The target is the CobH/CbiC domain-containing precorrin-8X methylmutase of cobalamin biosynthesis from Alphaproteobacteria, or possibly one domain of it. Its site spans loops, a strand and nearby helices, mixing hydrophobic side chains with charged ones.

Target sequence: MQNYIKDPNKIYKKSFDIISSEVNLEAFDDYHQKLITRVIHSCGDTSVMDDLFISKYAISEGLKSIRSDCKILTDSEMVRAGIMKKNLPRNKVECFLNNKDVQRIASMYNTTRSAAAVNLWKNYIKNSIIIIGNAPTALFRLIEIIKENNFIPSLIIAMPLGFVGAVESKEELIDLHNSLNLNIITIRGRRGGSAMACAAMNAIGLIYNNE

The starting design is a helical minibinder of 94 residues: SAIKSSRGERDLRAAERIASLPEIPERAWRRYVRLMKELAKTLGPDAAKEVKLTNSENATYYIAYKKSGTRRGKRKALRALAASTRELAEKLRA

The two are predicted to dock like this:
Amino acid sequence: MQNYIKDPNKIYKKSFDIISSEVNLEAFDDYHQKLITRVIHSCGDTSVMDDLFISKYAISEGLKSIRSDCKILTDSEMVRAGIMKKNLPRNKVECFLNNKDVQRIASMYNTTRSAAAVNLWKNYIKNSIIIIGNAPTALFRLIEIIKENNFIPSLIIAMPLGFVGAVESKEELIDLHNSLNLNIITIRGRRGGSAMACAAMNAIGLIYNNE
Amino acid sequence: SAIKSSRGERDLRAAERIASLPEIPERAWRRYVRLMKELAKTLGPDAAKEVKLTNSENATYYIAYKKSGTRRGKRKALRALAASTRELAEKLRA
């Protein structure tokens, strides 16, 4: 049996030291560094730094939204379950994937359940934080709704993953974010997932709680 | 204008020159980051915050520039960096 570090504080310190030795964070302000480090820590792969995109006001607008008691909308229950709610006592985290209307909407529009569930976000999008940790079709549908209705969320954490649509949906979001006045955090390429999406949101929650 | 000194204006102009280069070698990027940090020290707290946030966003563009495997991808990243720097400069001089 290998010996291993059992002290949680020593584990975190060693993890940070390793990350700091492998990536250069000198250009980033303190809040960006906290978020980047937590995302890297969540996947154990410093190369994700090469794909990470954080728009200028993403963290500050996320904090402002939390202070205004924003709703947090997630594309999957895995993302919802991964949010550290103890740091966000006034912010409800909602996932509509299992709502009774989703299957009917999916059939009506001949689309996925994930995309169908996004239609149920419409009344909550303004000033919300949106977290997509799984489905490219949820991200595509969100972009359509924003363009069709001019409903602008405060922050989109967009980390869908996979071989089909993940790259394309995230590049669409990046290309449009300035013209649509969107604040975004995303990871280019096929990588993503609930762990990294939750890490980004939980970093913002920790910043908020320690203010 | 948020820029109150000739030093601040010189640092901004030097950063703008680097952001406009057709290629940004790592030495020039390190100088850009240093110039932006020095510029922030000469500004009031709101303007300094804008500079620091711009520097953080532009770091992600520079990383995309360095890692892109195509000339098109490299140019796209540099155009974003240049546009972001230009936007900041306009805001600071307004």
């Amino acid at each position: 049996m290998q010996n291993y570090i059992k002290d949680p504080n020593k584990i975190y310190k060693k993890s940070f030291d390793i990350i700091s030795s492998e990536v250069n964070l000198e250009a980033f302000d303190d809040y960006h560094q906290k978020l980047i480090t937590r995302v890297i820590h969540s996947c154990g792969d410093t190369s994700v730094m090469d794909d990470l995109f954080i728009s200028k006001y993403a963290i500050s607008e996320g904090l402002k939204s939390i202070r205004s008691d924003c709703k947090i909308l997630t594309d999957s229950e895995m993302v919802r379950a991964g949010i550290m709610k103890k740091n966000l006592p006034r912010n409800k985290v909602e996932c509509f994937l299992n709502n009774k209307d989703v299957q009917r909407i999916a059939s009506m529009y001949n689309t996925t359940r994930s995309a169908a569930a996004v239609n149920l976000w419409k009344n909550y999008i303004k000033n919300s934080i949106i977290i997509i940790g799984n489905a490219p079709t949820a991200l595509f549908r969100l972009i359509e709704i924003i363009k069709e209705n001019n409903f602008i969320p405060s922050l989109i954490i967009a980390m869908p993953l996979g071989f089909v649509g993940a790259v394309e949906s995230k590049e669409e979001l990046i290309d449009l974010h300035n013209s649509l006045n969107l604040n975004i955090i995303t990871i280019r390429g096929r990588r993503g997932g609930s762990a990294m999406a939750c890490a980004a949101m939980n970093a913002i929650g920790l910043i908020y709680n320690n203010e | 204008s948020a820029i109150k000194s000739s030093r601040g204006e010189r640092d901004l102009r030097a950063a703008e020159r680097i952001a406009s280069l057709p290629e940004i070698p790592e030495r020039a990027w390190r100088r850009y980051v240093r110039l932006m940090k020095e510029l922030a020290k000469t500004l009031g707290p709101d303007a300094a915050k804008e500079v620091k946030l711009t520097n953080s966003e532009n770091a992600t563009y520079y990383i995309a520039y360095k890692k892109s495997g195509t000339r098109r991808g490299k140019r796209k990243a540099l155009r974003a960096l240049a546009a972001s720097t230009r936007e900041l400069a306009e805001k600071l001089r307004a």

Every structure here is modeled, and every effect on binding is computed rather than measured.

## Candidate 1: positions 54, 61 and 85

The binder gets asparagine in place of Thr54, leucine in place of Tyr61 and phenylalanine in place of Thr85. Thr54 hydrogen-bonds to target Lys56, Tyr61 rests on target Phe53, and Thr85 makes no lasting contact.

Taken together, the swaps appear to disfavor predicted binding. Asn54 only grazes target Lys56, neither Leu61 nor Phe85 finds a steady partner, and binder Glu57 loses a hydrogen bond. These losses probably share the blame.

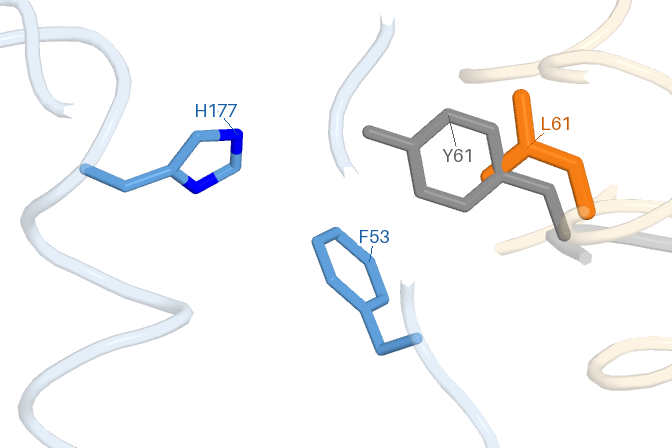
Leucine in place of Tyr61 near target Phe53 and His177, with the old side chain gray, the new one orange and target residues blue. In every panel, a dashed line is a polar contact in that particular model; only those that persist from model to model count as bonds in the text.

## Candidate 2: position 53

This candidate has methionine in place of Leu53, a third-helix residue lying against target Lys56 and Tyr57.

Its modeled engagement with the target likely intensifies, making it the best design so far, and Met53 carries forward. The methionine lies against target Tyr57 and gains no new partner, so the contacts don't explain the improvement. Its flexible chain may simply fit more comfortably.

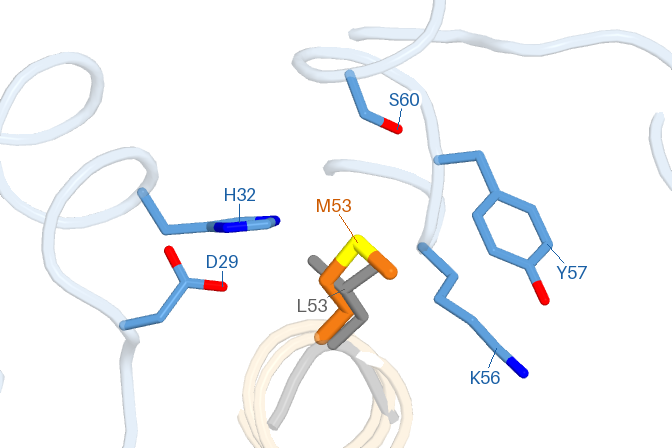
Methionine in place of Leu53, with target Lys56, Tyr57 and their neighbors.

## Candidate 3: positions 33, 37 and 50

The swaps are phenylalanine in place of Val33, serine in place of Lys37 and aspartate in place of Glu50. From the second helix, Val33 touches target Ala27, while Lys37 bonds to the backbone and side chain of target Glu26. Glu50 forms a salt bridge with target Lys56 and a hydrogen bond with target Tyr57.

Introducing the three is predicted to lower binding sharply. The binder shifts: Phe33 meets target Ala27 and Phe28, Ser37 hydrogen-bonds to target Asn24, and Asp50 has no steady partner. The shorter side chains at 37 and 50 may be unable to reach their old anchors.

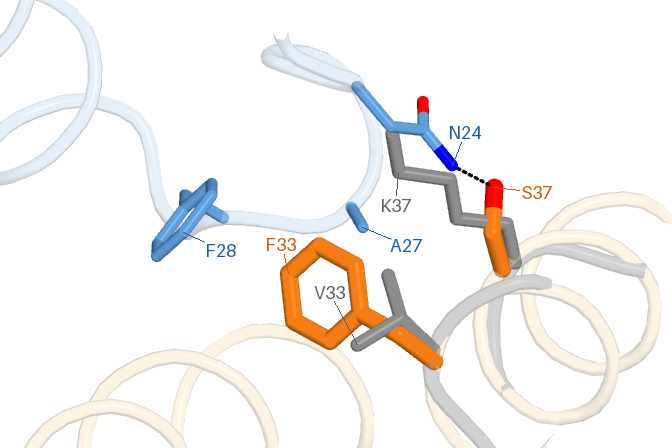
Phenylalanine in place of Val33 and serine in place of Lys37 near target Asn24, Ala27 and Phe28, with the old binder overlaid on the new pose.

## Candidate 4: positions 37, 59 and 67

Here the binder has arginine in place of Lys37, methionine in place of Ala59 and asparagine in place of Lys67. The lysines pair with target Glu26 and Asp50, respectively, and Ala59 sits against target Phe28.

This binder is predicted to be far looser than the best design so far. It settles into no reliable position, so its contacts can't be read. Crowding at 59 or the missing charge at 67 could contribute.

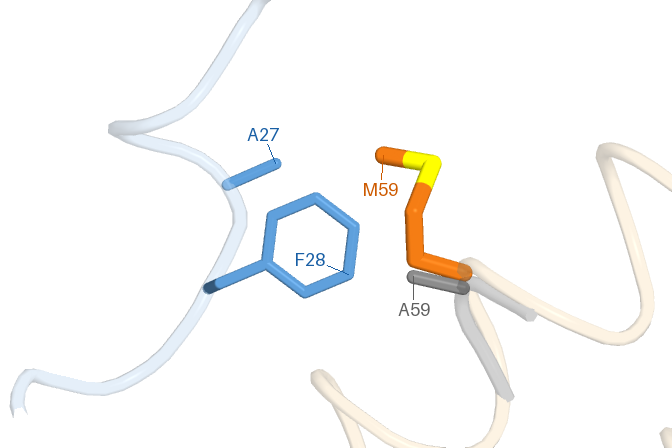
Methionine in place of Ala59, with target Ala27 and Phe28.

## Candidate 5: position 59

The only swap is glycine in place of Ala59, whose methyl group meets the ring of target Phe28.

It leaves the binder's predicted hold much looser, with no dependable bound arrangement. Glycine removes a small hydrophobic contact and tends to destabilize helices, and either effect could account for the drop.

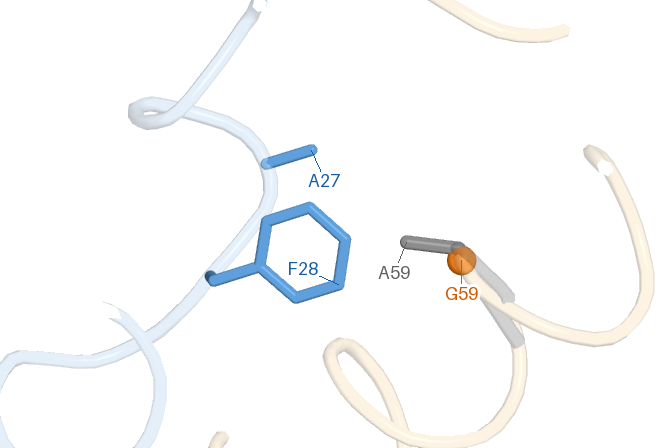
Glycine in place of Ala59, with target Ala27 and Phe28.

## Candidate 6: position 63

This candidate puts valine in place of Ile63, which touches target Phe28, Met49 and Asp50.

Taken on its own, the swap appears to disfavor modeled binding. Val63 reaches only target Asp50, and binder Lys67 loses its salt bridge to that residue. With one carbon fewer, valine is probably too short to span the patch.

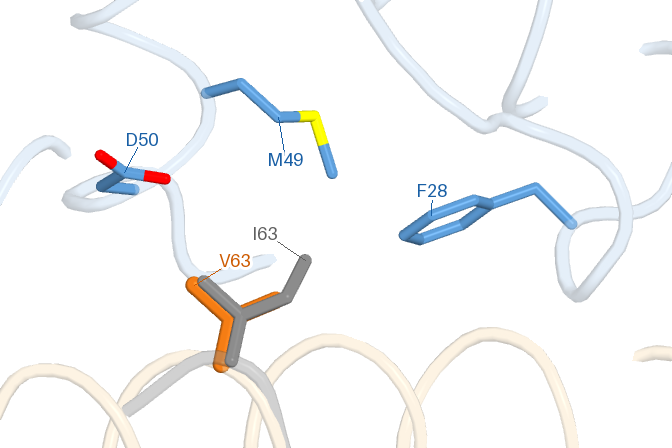
Valine in place of Ile63, with target Phe28, Met49 and Asp50.

## Candidate 7: position 64

The binder gets leucine in place of Ala64, which just brushes target Arg188.

The variant's predicted engagement likely fades. Leu64 does settle against target Arg188, so the contacts alone don't explain the decline. A bulky hydrophobic group may be a poor neighbor for a charge that favors water.

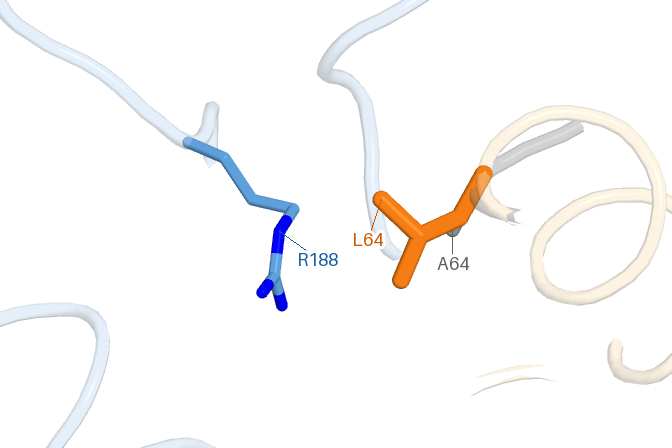
Leucine in place of Ala64, beside target Arg188.

## Candidate 8: positions 57, 60 and 87

The swaps are glutamine in place of Glu57, phenylalanine in place of Thr60 and alanine in place of Glu87. Glu57 lies along target Ser55 and Lys56, hydrogen-bonding to the latter's backbone. Thr60 touches target Phe28 and Phe53, and Glu87 has no steady target partner.

Introducing these is expected to raise binding, and all three join Met53 in the best design so far. Gln57 keeps the old contacts and adds target Phe53. Phe60 spreads across target Phe28, Ile36, Leu52, Phe53 and Ile54, although binder Ile63 lets go of Phe28. Ala87 stays out of contact. Fuller coverage of the hydrophobic patch is a plausible reason, but no swap can be credited alone.

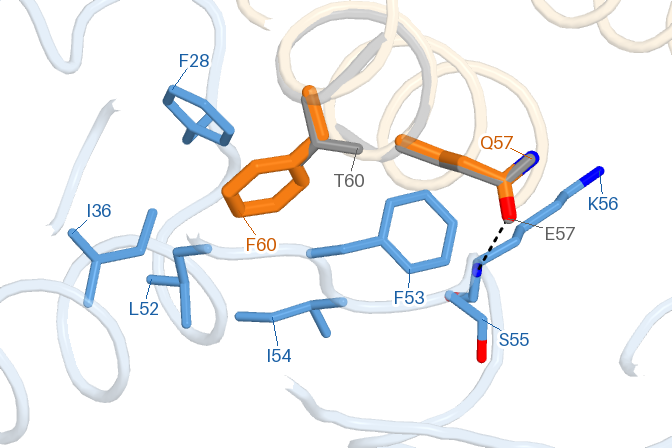
Phenylalanine in place of Thr60 and glutamine in place of Glu57, with target Phe28, Ile36 and Leu52 through Lys56.

## Candidate 9: positions 50, 56 and 63

This one has valine in place of Glu50, tyrosine in place of Ser56 and lysine in place of Ile63. Glu50 bonds to target Lys56 and Tyr57. Ser56 nestles against target Phe28 and His32 and hydrogen-bonds to target Asp29, while Ile63 touches target Met49 and Asp50.

The binder is computed to be far looser than the best design so far. Val50 merely skims target Tyr57, Tyr56 bonds to target Asp29's backbone but not its side chain, and Lys63 retains only target Met49. The lost polar bonds probably contribute.

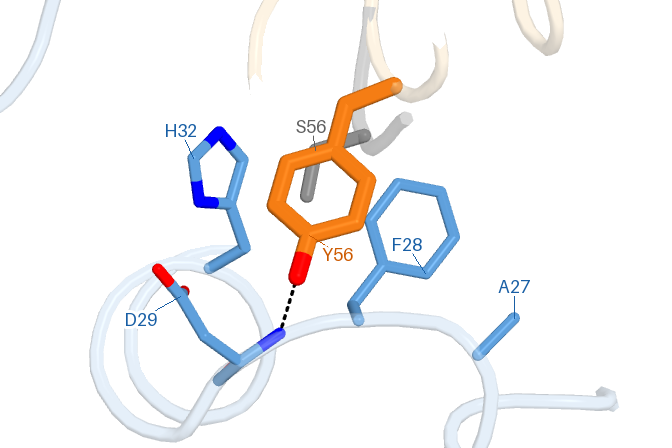
Tyrosine in place of Ser56, with target Ala27, Phe28, Asp29 and His32.

## Candidate 10: position 60

The swap is leucine in place of Phe60, the ring covering the hydrophobic patch around target Phe28 and Phe53.

It leaves the predicted hold about as it was, and Phe60 stays. Leu60 touches only target Phe28 and Ile54, and binder Gln57 loses contacts too, so the tie isn't explained by contacts. A sizable hydrophobic side chain may be enough here, aromatic or not.

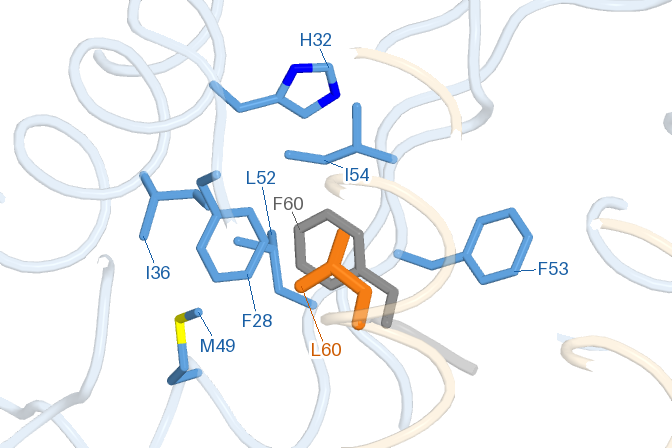
Leucine in place of Phe60, among target residues including Phe28, Ile36, Phe53 and Ile54.

## Candidate 11: positions 50, 67 and 88

The binder gets tryptophan in place of Glu50, arginine in place of Lys67 and glutamate in place of Leu88. Glu50 and Lys67 form salt bridges with target Lys56 and Asp50, respectively, and Leu88 grazes target Lys56.

As a group, the swaps appear to strongly disfavor predicted binding. Trp50 hardly meets target Lys56, and Glu88 finds no steady partner. Arg67 hydrogen-bonds to target Asp50's backbone and pairs with target Asp51, but presses against target Arg188. Losing the original bridges and bringing positive charges together could both be costly.

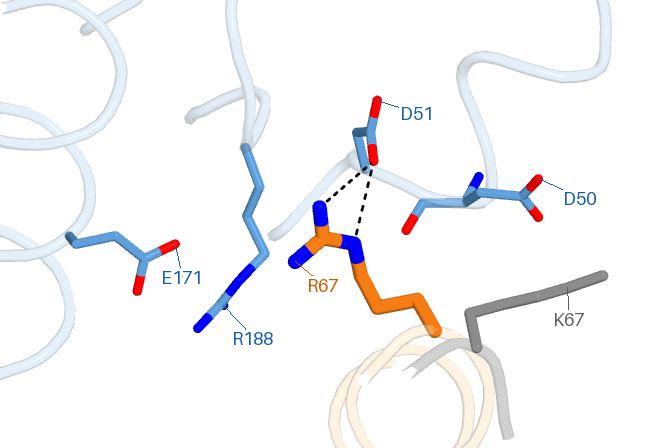
Arginine in place of Lys67, with target Asp50, Asp51, Glu171 and Arg188.

## Candidate 12: positions 50, 53 and 54

This candidate has tryptophan in place of Glu50 and histidines in place of Met53 and Thr54. All three original residues contact target Lys56, and the first two also meet target Tyr57.

Its modeled engagement likely fades steeply. His53 hydrogen-bonds to target Lys56's backbone, but His54 scarcely reaches that residue and Trp50 makes no lasting contact. The new bond probably cannot replace the lost network of charge pairing and packing.

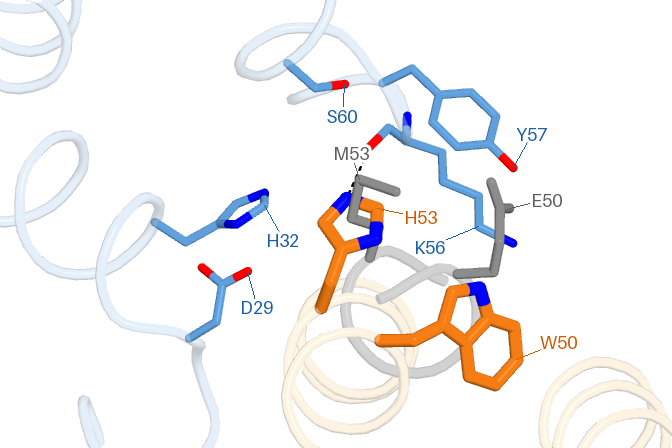
Histidine in place of Met53 and tryptophan in place of Glu50, with target Lys56, Tyr57 and their neighbors.

## Candidate 13: positions 37, 52 and 63

The swaps are arginine in place of Lys37, glutamate in place of Lys52 and arginine in place of Ile63. Lys37 hydrogen-bonds to target Glu26's backbone, Lys52 brushes target Asp29, and Ile63 rests on target Met49 and Asp50.

Introducing them is predicted to lower binding greatly. Arg37 keeps its bond, and Arg63 even gains a salt bridge to target Asp50. However, Glu52 puts a negative charge near target Asp29, and binder Gln57 slips off target Phe53 and Ser55. These costs may outweigh the new pairing.

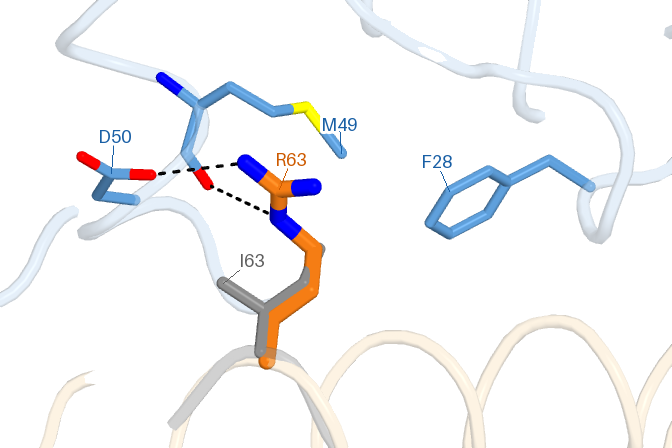
Arginine in place of Ile63, with target Phe28, Met49 and Asp50.

## Candidate 14: positions 60, 61 and 67

Here the binder has methionine in place of Phe60, histidine in place of Tyr61 and arginine in place of Lys67. Phe60 covers the hydrophobic patch, Tyr61 leans on target Phe53, and Lys67 pairs with target Asp50.

The prediction is a looser binder than the best design so far. Met60 keeps target Phe28, Phe53 and Ile54, while His61 only skims Phe53. Arg67 again pairs with target Asp51, close to target Arg188. Since leucine is tolerated at 60, the other swaps may matter more, though neither is tested alone.

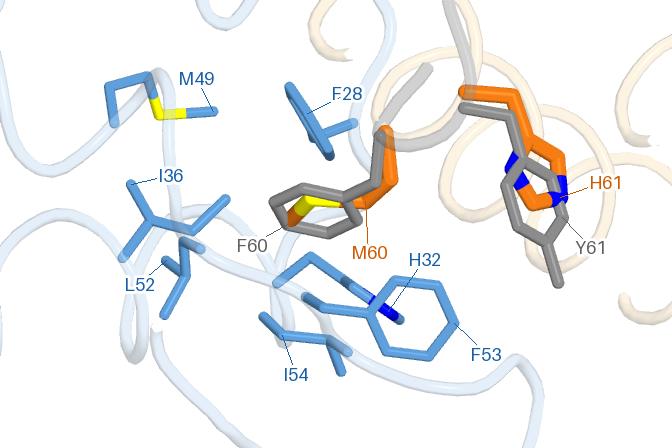
Methionine in place of Phe60 and histidine in place of Tyr61, among target residues including Phe28, Phe53 and Ile54.

## Candidate 15: position 29

The swap is tyrosine in place of Trp29, a second-helix residue in glancing contact with target Ala27.

It leaves the predicted hold essentially unchanged, and Trp29 stays. Tyr29 touches just as lightly, although binder Asn55 loses its hydrogen bond to target Ala27's backbone. Either ring seems acceptable at this edge.

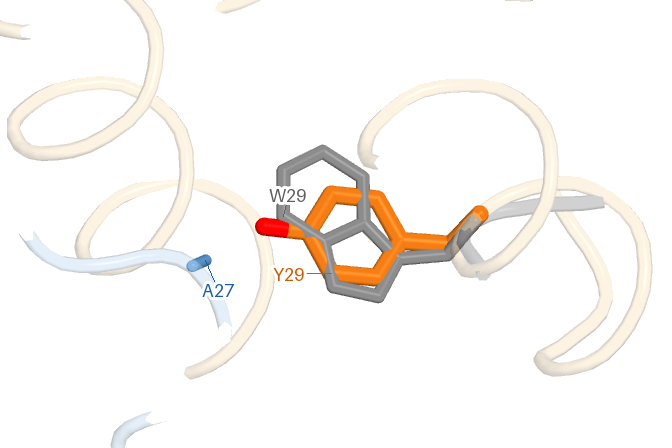
Tyrosine in place of Trp29, beside target Ala27.

## What the predictions favor

The best design overall is candidate 8, predicted to bind far better than the start. It carries Met53, Gln57, Phe60 and Ala87.

Final sequence: SAIKSSRGERDLRAAERIASLPEIPERAWRRYVRLMKELAKTLGPDAAKEVKMTNSQNAFYYIAYKKSGTRRGKRKALRALAASTRALAEKLRA

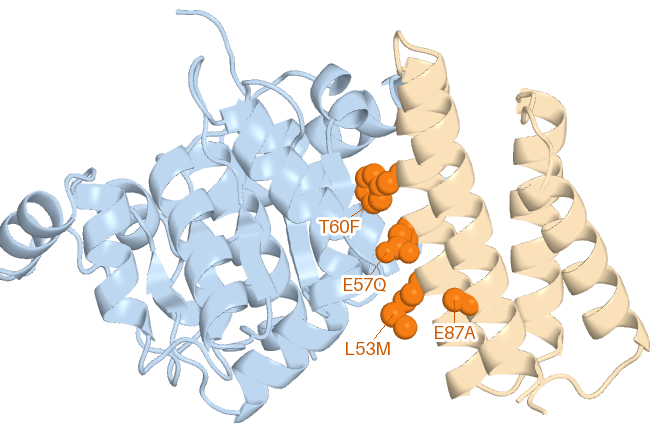
The final complex, with the target pale blue, the binder pale orange and side chains that differ from the start as orange spheres.

The binder's third helix carries most of the interface. Over target Phe28 and Phe53, the predictions favor a sizable hydrophobic residue at binder position 60, either phenylalanine or leucine, flanked by Ala59 and Tyr61. They also prefer methionine to leucine at 53 and isoleucine to valine at 63.

Around that center, the favored designs keep polar partners matched: binder Glu50, Thr54 and Gln57 with target Lys56, binder Ser56 with target Asp29, binder Lys37 with target Glu26, and binder Lys67 with target Asp50. This evidence comes from combined swaps, so it is less certain, though every candidate that replaces Glu50 fares far worse.

The predictions argue against glycine at 59, leucine at 64 and, more tentatively, arginine at 67 beside target Arg188. They favor side chains that suit their neighbors in size and charge, since an added contact alone does not ensure a better design.